Engineer: The target is a putative bacterial toxin-antitoxin system toxin component of the PIN family: MKIVLDTNVLISSFLGTGNPRKIIDLWKNGEITLCLSREILQEYFKVLQRLSLTGEKELEEIAQLFATGYHTLFVNQPKNIKINLKNQEDIKLFECAFELKADLIVSGDKSVLNVREYFAIKVLSPTQFIDLYQKKLK

The starting design is a 79-residue minibinder: MSPEENLEVQRETFEEVKPAGDDDLEKELAELIKMFEETIDAFNNSDDSYAVIRYFAKLLYLSIRIVRVIKKMIKKLLQ

Folding the sequences together gives this model.
Amino acid sequence: MKIVLDTNVLISSFLGTGNPRKIIDLWKNGEITLCLSREILQEYFKVLQRLSLTGEKELEEIAQLFATGYHTLFVNQPKNIKINLKNQEDIKLFECAFELKADLIVSGDKSVLNVREYFAIKVLSPTQFIDLYQKKLK
Amino acid sequence: MSPEENLEVQRETFEEVKPAGDDDLEKELAELIKMFEETIDAFNNSDDSYAVIRYFAKLLYLSIRIVRVIKKMIKKLLQ
């Protein structure tokens, strides 16, 4: 299962909150693949570098997984797409997902969630994703 | 490239700056900052998808190293 993970979910996972944390654990266990672009990694860096102050052990683990290409797909600069978004800064999620043929975008942001789907790509909250994933395990 | 090959490359890259003793912390910090700036340039300008992710990981490791050196320098000043 290939997903684009919005930065707000990444932040929540390190704060120790329920379903966002479970998603990161699924990635670490090799059960999902992260779809990434340079622009998404730039956003991730702004958040992850804060862990260098108080969470360096987890940051080092994450850095090692990225360095090995662990369960990631990457496009440097995806093609532009046409989509109506209230917040144009969210377009990077859809451009990355479309180029890499991701199955899902996972976000806690209402403006992203309100899109619901774009072609074959569905937009889910962390809770909706974990519920879907747990049903497939049955 | 295999996961084992990626780990070997990662280790070589992140060990380019040797940890200094307490007397050379300023030199270590300057070297780390220089490498951080070079890695930012490489991240922004590389067309190689695999290299971009490795540069990203290197930026995270350098952030850890820089904070550690700064914490040591602060402790030395406050003793």

How does it sit?

Analyst: Mostly on its third helix. There, binder Phe56 packs against target Leu41, Tyr44, Phe45, Leu48 and Phe66, and binder Arg68 forms a salt bridge with target Glu56. From helix 2, binder Phe43 meets target Arg38, Leu41 and Gln42. Every structure and outcome here is a computed prediction, not a laboratory measurement.

Engineer: Is this binder improved by S63V, in helix 3?

Analyst: It appears not; predicted binding is about the same. Serine grazes target Phe45, Gln49 and Ser52, while valine packs against the first two. The added nonpolar contact brings no evident benefit, so the start remains the baseline.

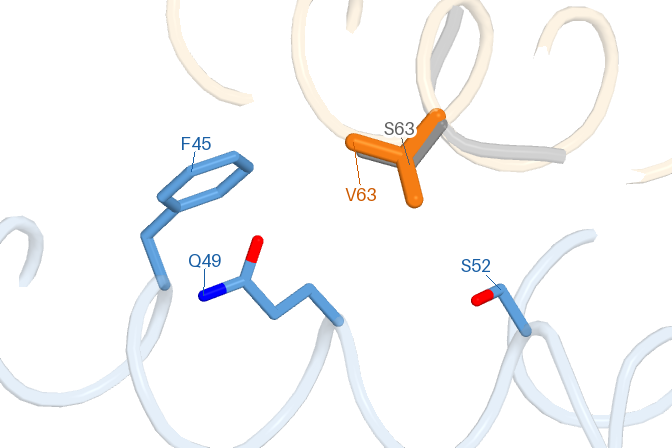
S63V near target Phe45, Gln49 and Ser52, with the old side chain gray, the new one orange and target residues blue. In every panel, a dashed line is a polar contact in that particular model; the text goes by what most predictions agree on, which may be fewer bonds.

Engineer: Does the F56D candidate bind more tightly than the baseline?

Analyst: No; predicted binding is far weaker, with no reliable placement on the target. Aspartate replaces a large ring with a short, charged group, probably a poor match for the hydrophobic patch around target Phe45 and Phe66.

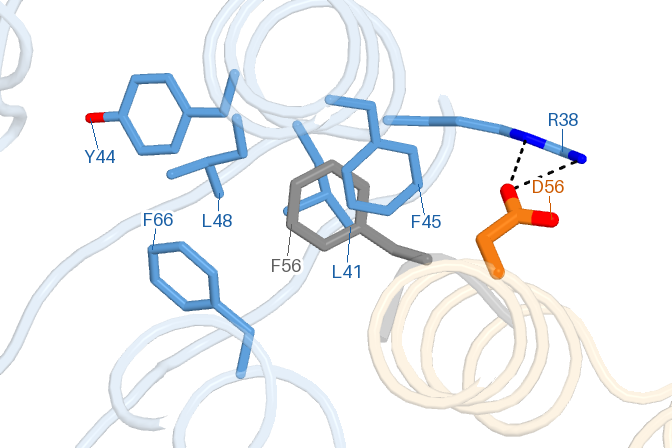
F56D with target Leu41, Tyr44, Phe45, Leu48 and Phe66.

Engineer: Is binding better after R54Q with F56L, both in helix 3, or not?

Analyst: It's predicted to be far worse, and the pose is uncertain. Binder Arg54 only brushes target Ala67, so I suspect the loss of binder Phe56. Leucine is hydrophobic but may not fill the ring's space. The pairing leaves that unproven.

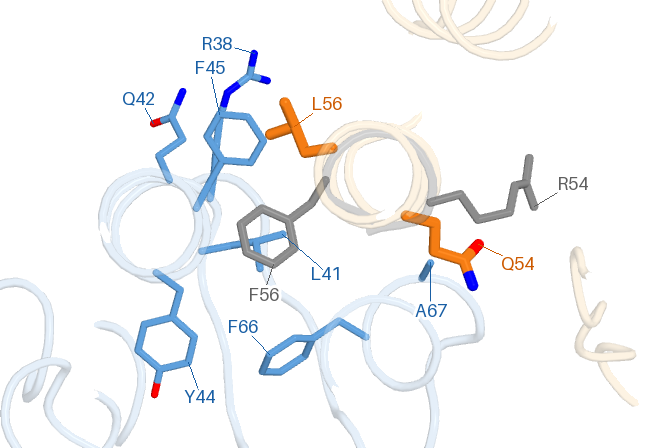
F56L and R54Q with target Leu41, Phe45, Phe66 and Ala67.

Engineer: Describe how the candidate with P19A in helix 1 and Y50F in helix 3 binds.

Analyst: It is predicted to bind more tightly, and becomes the baseline. Binder position 19 has no consistent target contact either way. Position 50, minus its hydroxyl, now skims target Ala67, Thr68 and Gly69. Binder Pro3 gains packing on target Phe45, and binder Asn6 a hydrogen bond to target Gln49. Binder Asn44 loses its hydrogen bond to target Gln42, and binder Tyr61 its packing on target Glu60. Alanine may steady helix 1, but neither mutation can be credited alone.

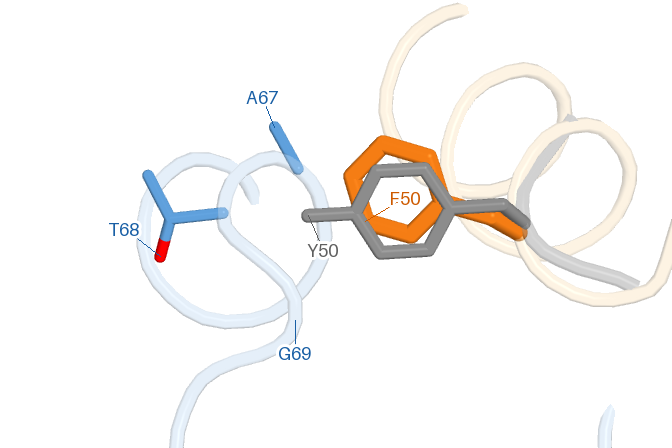
Y50F beside target Ala67, Thr68 and Gly69.

Engineer: Tell me if I64K, in helix 3, compromises binding.

Analyst: Yes, predicted binding is weaker. Isoleucine packs against target Glu56, Leu59 and Glu60. Lysine forms a salt bridge with that Glu60 but gives up the other contacts. Despite the acidic neighbours, nonpolar packing seems worth more here than a charge pair.

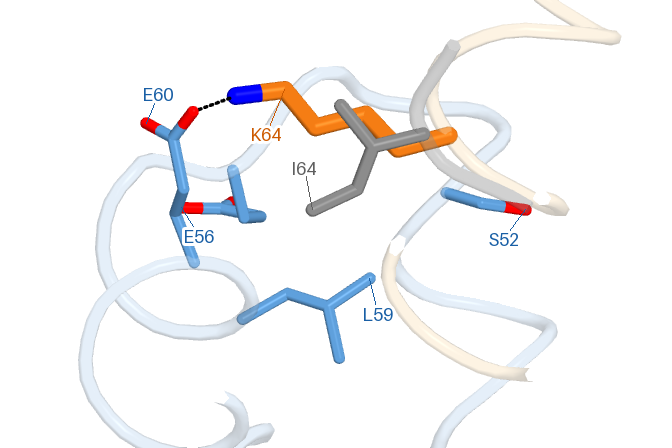
I64K with target Glu56, Leu59 and Glu60.

Engineer: Does F43K, in helix 2, improve the binder?

Analyst: It appears not; predicted binding worsens sharply, and no dependable pose emerges. The phenylalanine lies against target Arg38, Leu41 and Gln42. Lysine probably cannot replace that flat surface, and its positive charge may be unwelcome near the arginine.

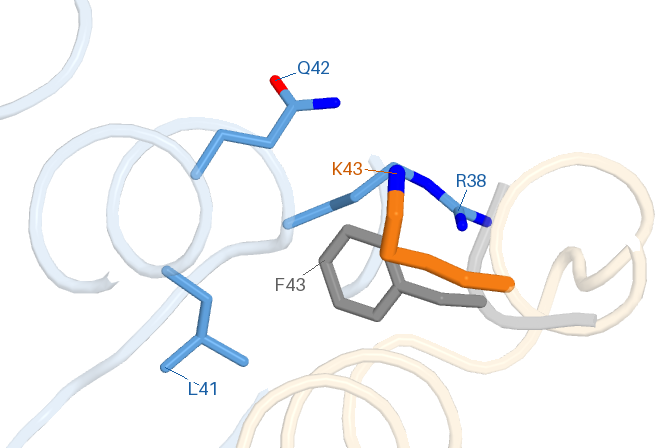
F43K laid onto the earlier design's pose, with target Arg38, Leu41 and Gln42.

Engineer: Does the candidate with F43Y and neighbouring N44E bind more tightly?

Analyst: No; it is predicted to bind more weakly. Binder Tyr43 keeps the backbone hydrogen bond to target Arg38 but loses the phenylalanine's packing. Binder Glu44 loses the asparagine's backbone hydrogen bond and merely grazes that arginine, despite their opposite charges. Either loss could be responsible.

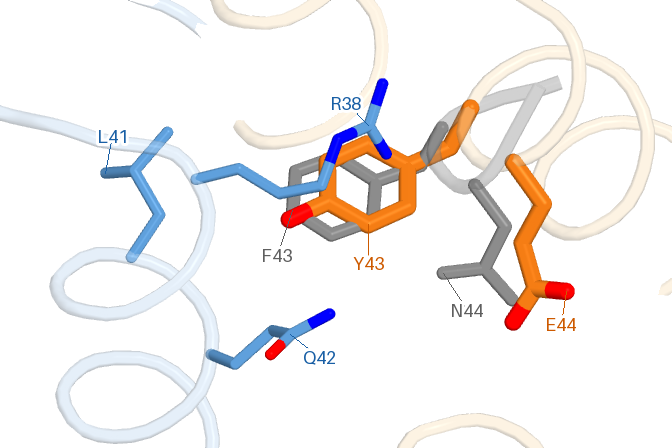
F43Y and N44E with target Arg38, Leu41 and Gln42.

Engineer: Is binding better after F43I together with R65F in helix 3?

Analyst: No, it's worse in the prediction. Binder position 65 stays off the target. Isoleucine keeps the backbone hydrogen bond to target Arg38 but not the ring's packing. Binder Phe56 also shifts toward target Gln42, leaving target Tyr44, Leu48 and Phe66. New contacts from binder Ser49 to target Asn76 and binder Ile53 to target Leu41 apparently don't compensate.

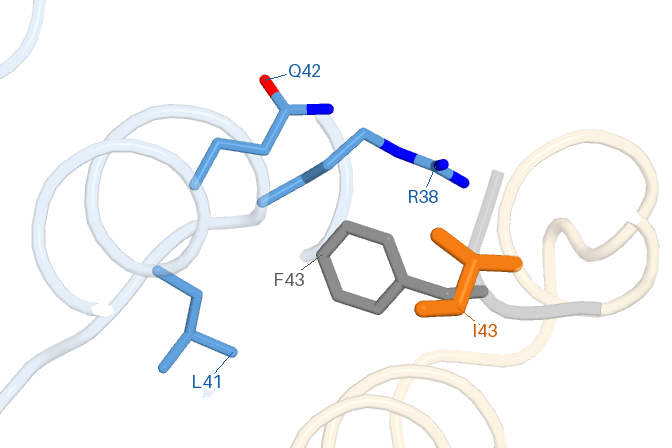
F43I with target Arg38, Leu41 and Gln42.

Engineer: Describe how the candidate with M1Q at the N-terminus and V52F in helix 3 compares.

Analyst: It binds far more weakly in the prediction. Binder position 1 keeps its faint contacts. Binder Val52 packs only on target Phe74, whereas phenylalanine also reaches target Arg38, Leu41 and Gln42. Binder Phe43 loses its packing on that arginine and leucine, suggesting that the new ring crowds it out.

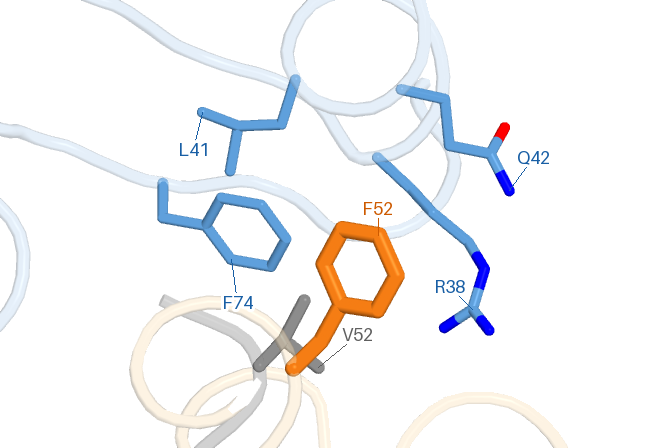
V52F with target Arg38, Leu41, Gln42 and Phe74.

Engineer: Tell me whether F36L, in helix 2, compromises binding.

Analyst: No, predicted binding is intact, though no better, so the baseline stays. Leucine loses the ring's contact with target Phe45. That contact seems dispensable, perhaps because binder Phe56, Leu59 and Leu60 also cover this residue.

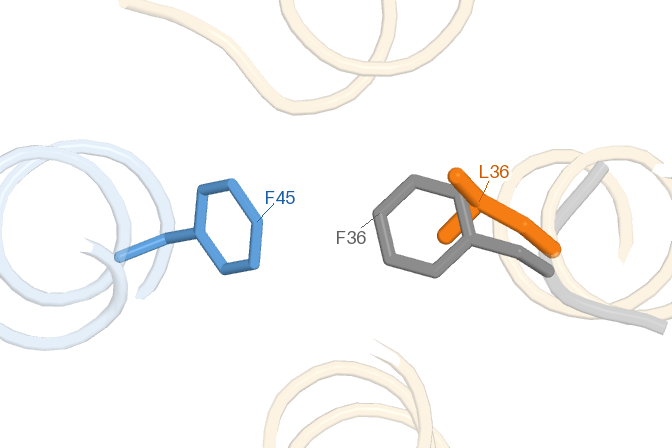
F36L beside target Phe45.

Engineer: Is the binder improved by V52I with F56Y?

Analyst: It appears not; predicted binding falls steeply, leaving no trustworthy pose. Both additions are small: an extra carbon by target Phe74 and a hydroxyl in the hydrophobic patch. The hydroxyl may lack room or a partner, but I cannot separate the two effects.

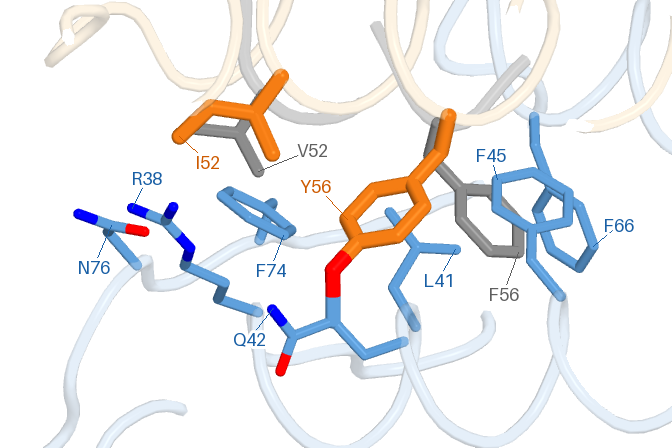
F56Y and V52I with target Leu41, Phe45, Phe66 and Phe74.

Engineer: Does F43K combined with L60V, in helix 3, bind more tightly?

Analyst: No; predicted binding is far weaker, without a credible pose. Binder Leu60 packs against target Phe45, Leu48, Leu59 and Ala63, and valine has less reach. But F43K alone has the same outcome, so this says little about valine.

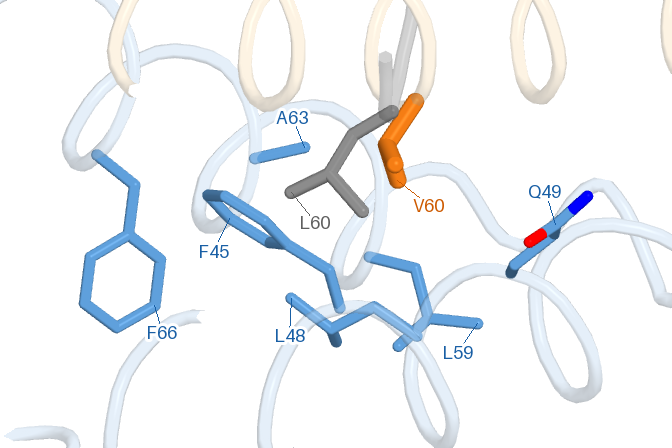
L60V with target Phe45, Leu48, Leu59 and Ala63.

Engineer: Is binding better after R54S, or not?

Analyst: Not better; it is predicted to be about unchanged, and the baseline stands. Binder Arg54 now packs on target Ala67, which serine scarcely reaches. Neither length nor charge seems needed here, supporting my suspicion that F56L drives the earlier pair's drop.

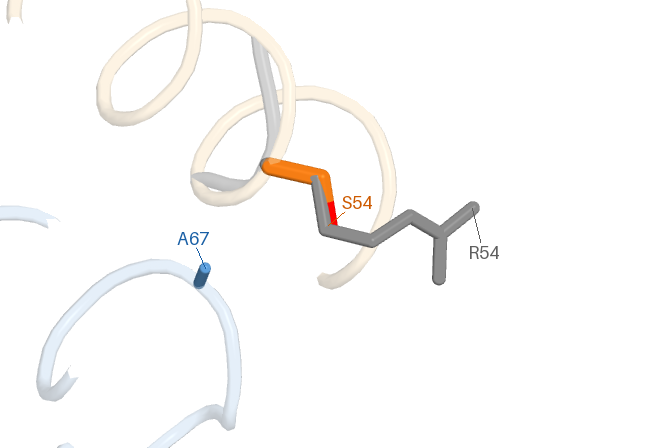
R54S beside target Ala67.

Engineer: Describe how the P3M candidate, changed early in helix 1, binds.

Analyst: It is predicted to bind more tightly than the baseline, and replaces it. Both side chains pack on target Phe45, and binder Tyr61 regains contact with target Glu60. Flexible methionine may fit the aromatic ring better, though the contacts alone don't settle the reason.

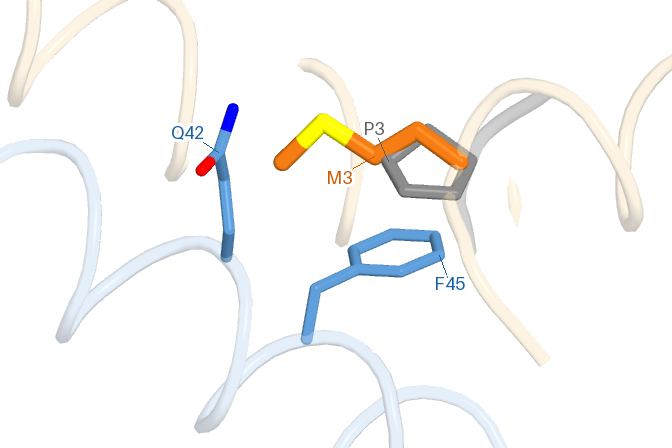
P3M with target Gln42 and Phe45.

Engineer: Tell me if F56P with adjacent A57S compromises binding.

Analyst: Yes, severely in the prediction, which finds no convincing pose. Proline removes the binder's ring and probably distorts helix 3. Serine adds polarity where alanine packs against target Ala63, Phe66 and Ala67. Their separate costs are unknown.

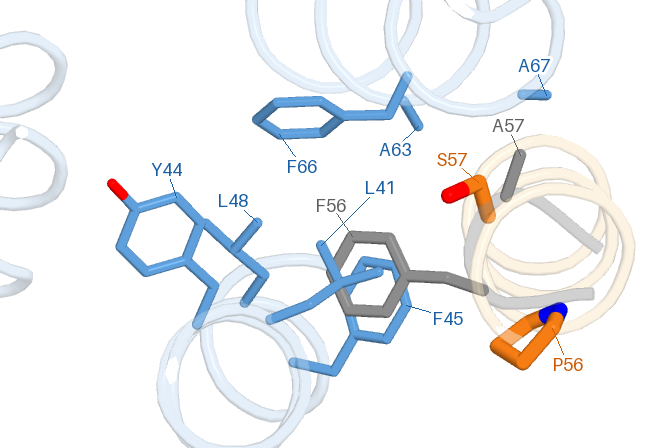
F56P and A57S with target Phe45, Ala63, Phe66 and Ala67.

Engineer: Is this binder improved by I53W with R68K, both in helix 3?

Analyst: It appears not; predicted binding worsens. Lysine preserves the salt bridge to target Glu56. Tryptophan keeps isoleucine's contacts with target Phe66 and Phe74 and spreads to target Leu36, Leu41, Ala67, Gly69 and Thr72. However, binder Asn44 loses its hydrogen bond to target Arg38, binder Phe56 leaves target Tyr44, and binder Ala57 leaves target Phe66. The bulk plausibly unsettles its neighbours, although it isn't tested alone.

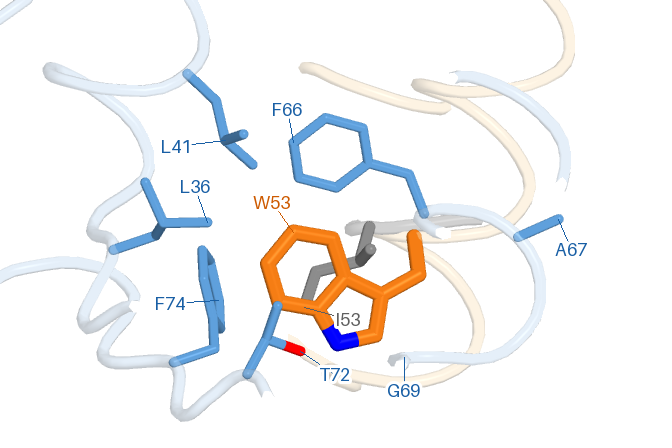
I53W with target Leu36, Leu41, Phe66, Thr72 and Phe74.

Engineer: Which design comes out best overall?

Analyst: The one carrying P3M, P19A and Y50F. It has a confident modelled interface and is predicted to bind far better than the start. Its sequence is: MSMEENLEVQRETFEEVKAAGDDDLEKELAELIKMFEETIDAFNNSDDSFAVIRYFAKLLYLSIRIVRVIKKMIKKLLQ

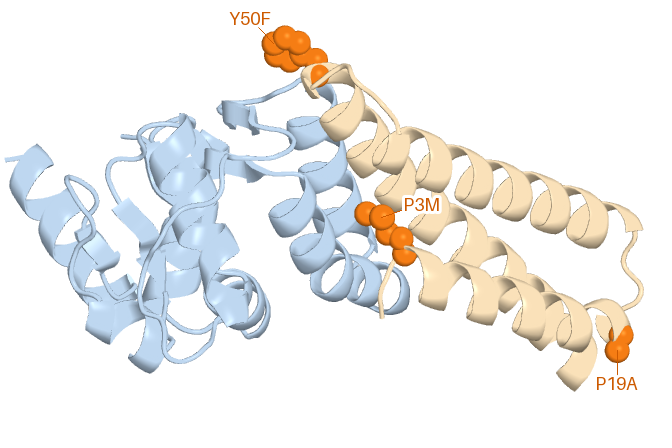
The final complex, with the target pale blue, the binder pale orange and side chains that differ from the start as orange spheres.

Engineer: What does this target want from a binder?

Analyst: The predictions favor phenylalanine at binder position 56, in the patch around target Phe45 and Phe66, and at 43, against target Arg38, Leu41 and Gln42. Every candidate replacing either fares worse, though only F56D and F43K are tested alone. They also favor isoleucine over lysine at binder position 64, methionine over proline at 3, and the Ala19 and Phe50 pair.

With less direct evidence, they favor keeping the binder's compact hydrophobic Val52, Ile53, Ala57 and Leu60, its backbone hydrogen bonds to target Arg38, and a positive charge facing target Glu56. Binder positions 36, 54 and 63 tolerate the substitutions tried. The changes to avoid are charge in place of hydrophobic packing, proline within helix 3, and large rings at 52 or 53, whose extra contacts seem to come at their neighbours' expense.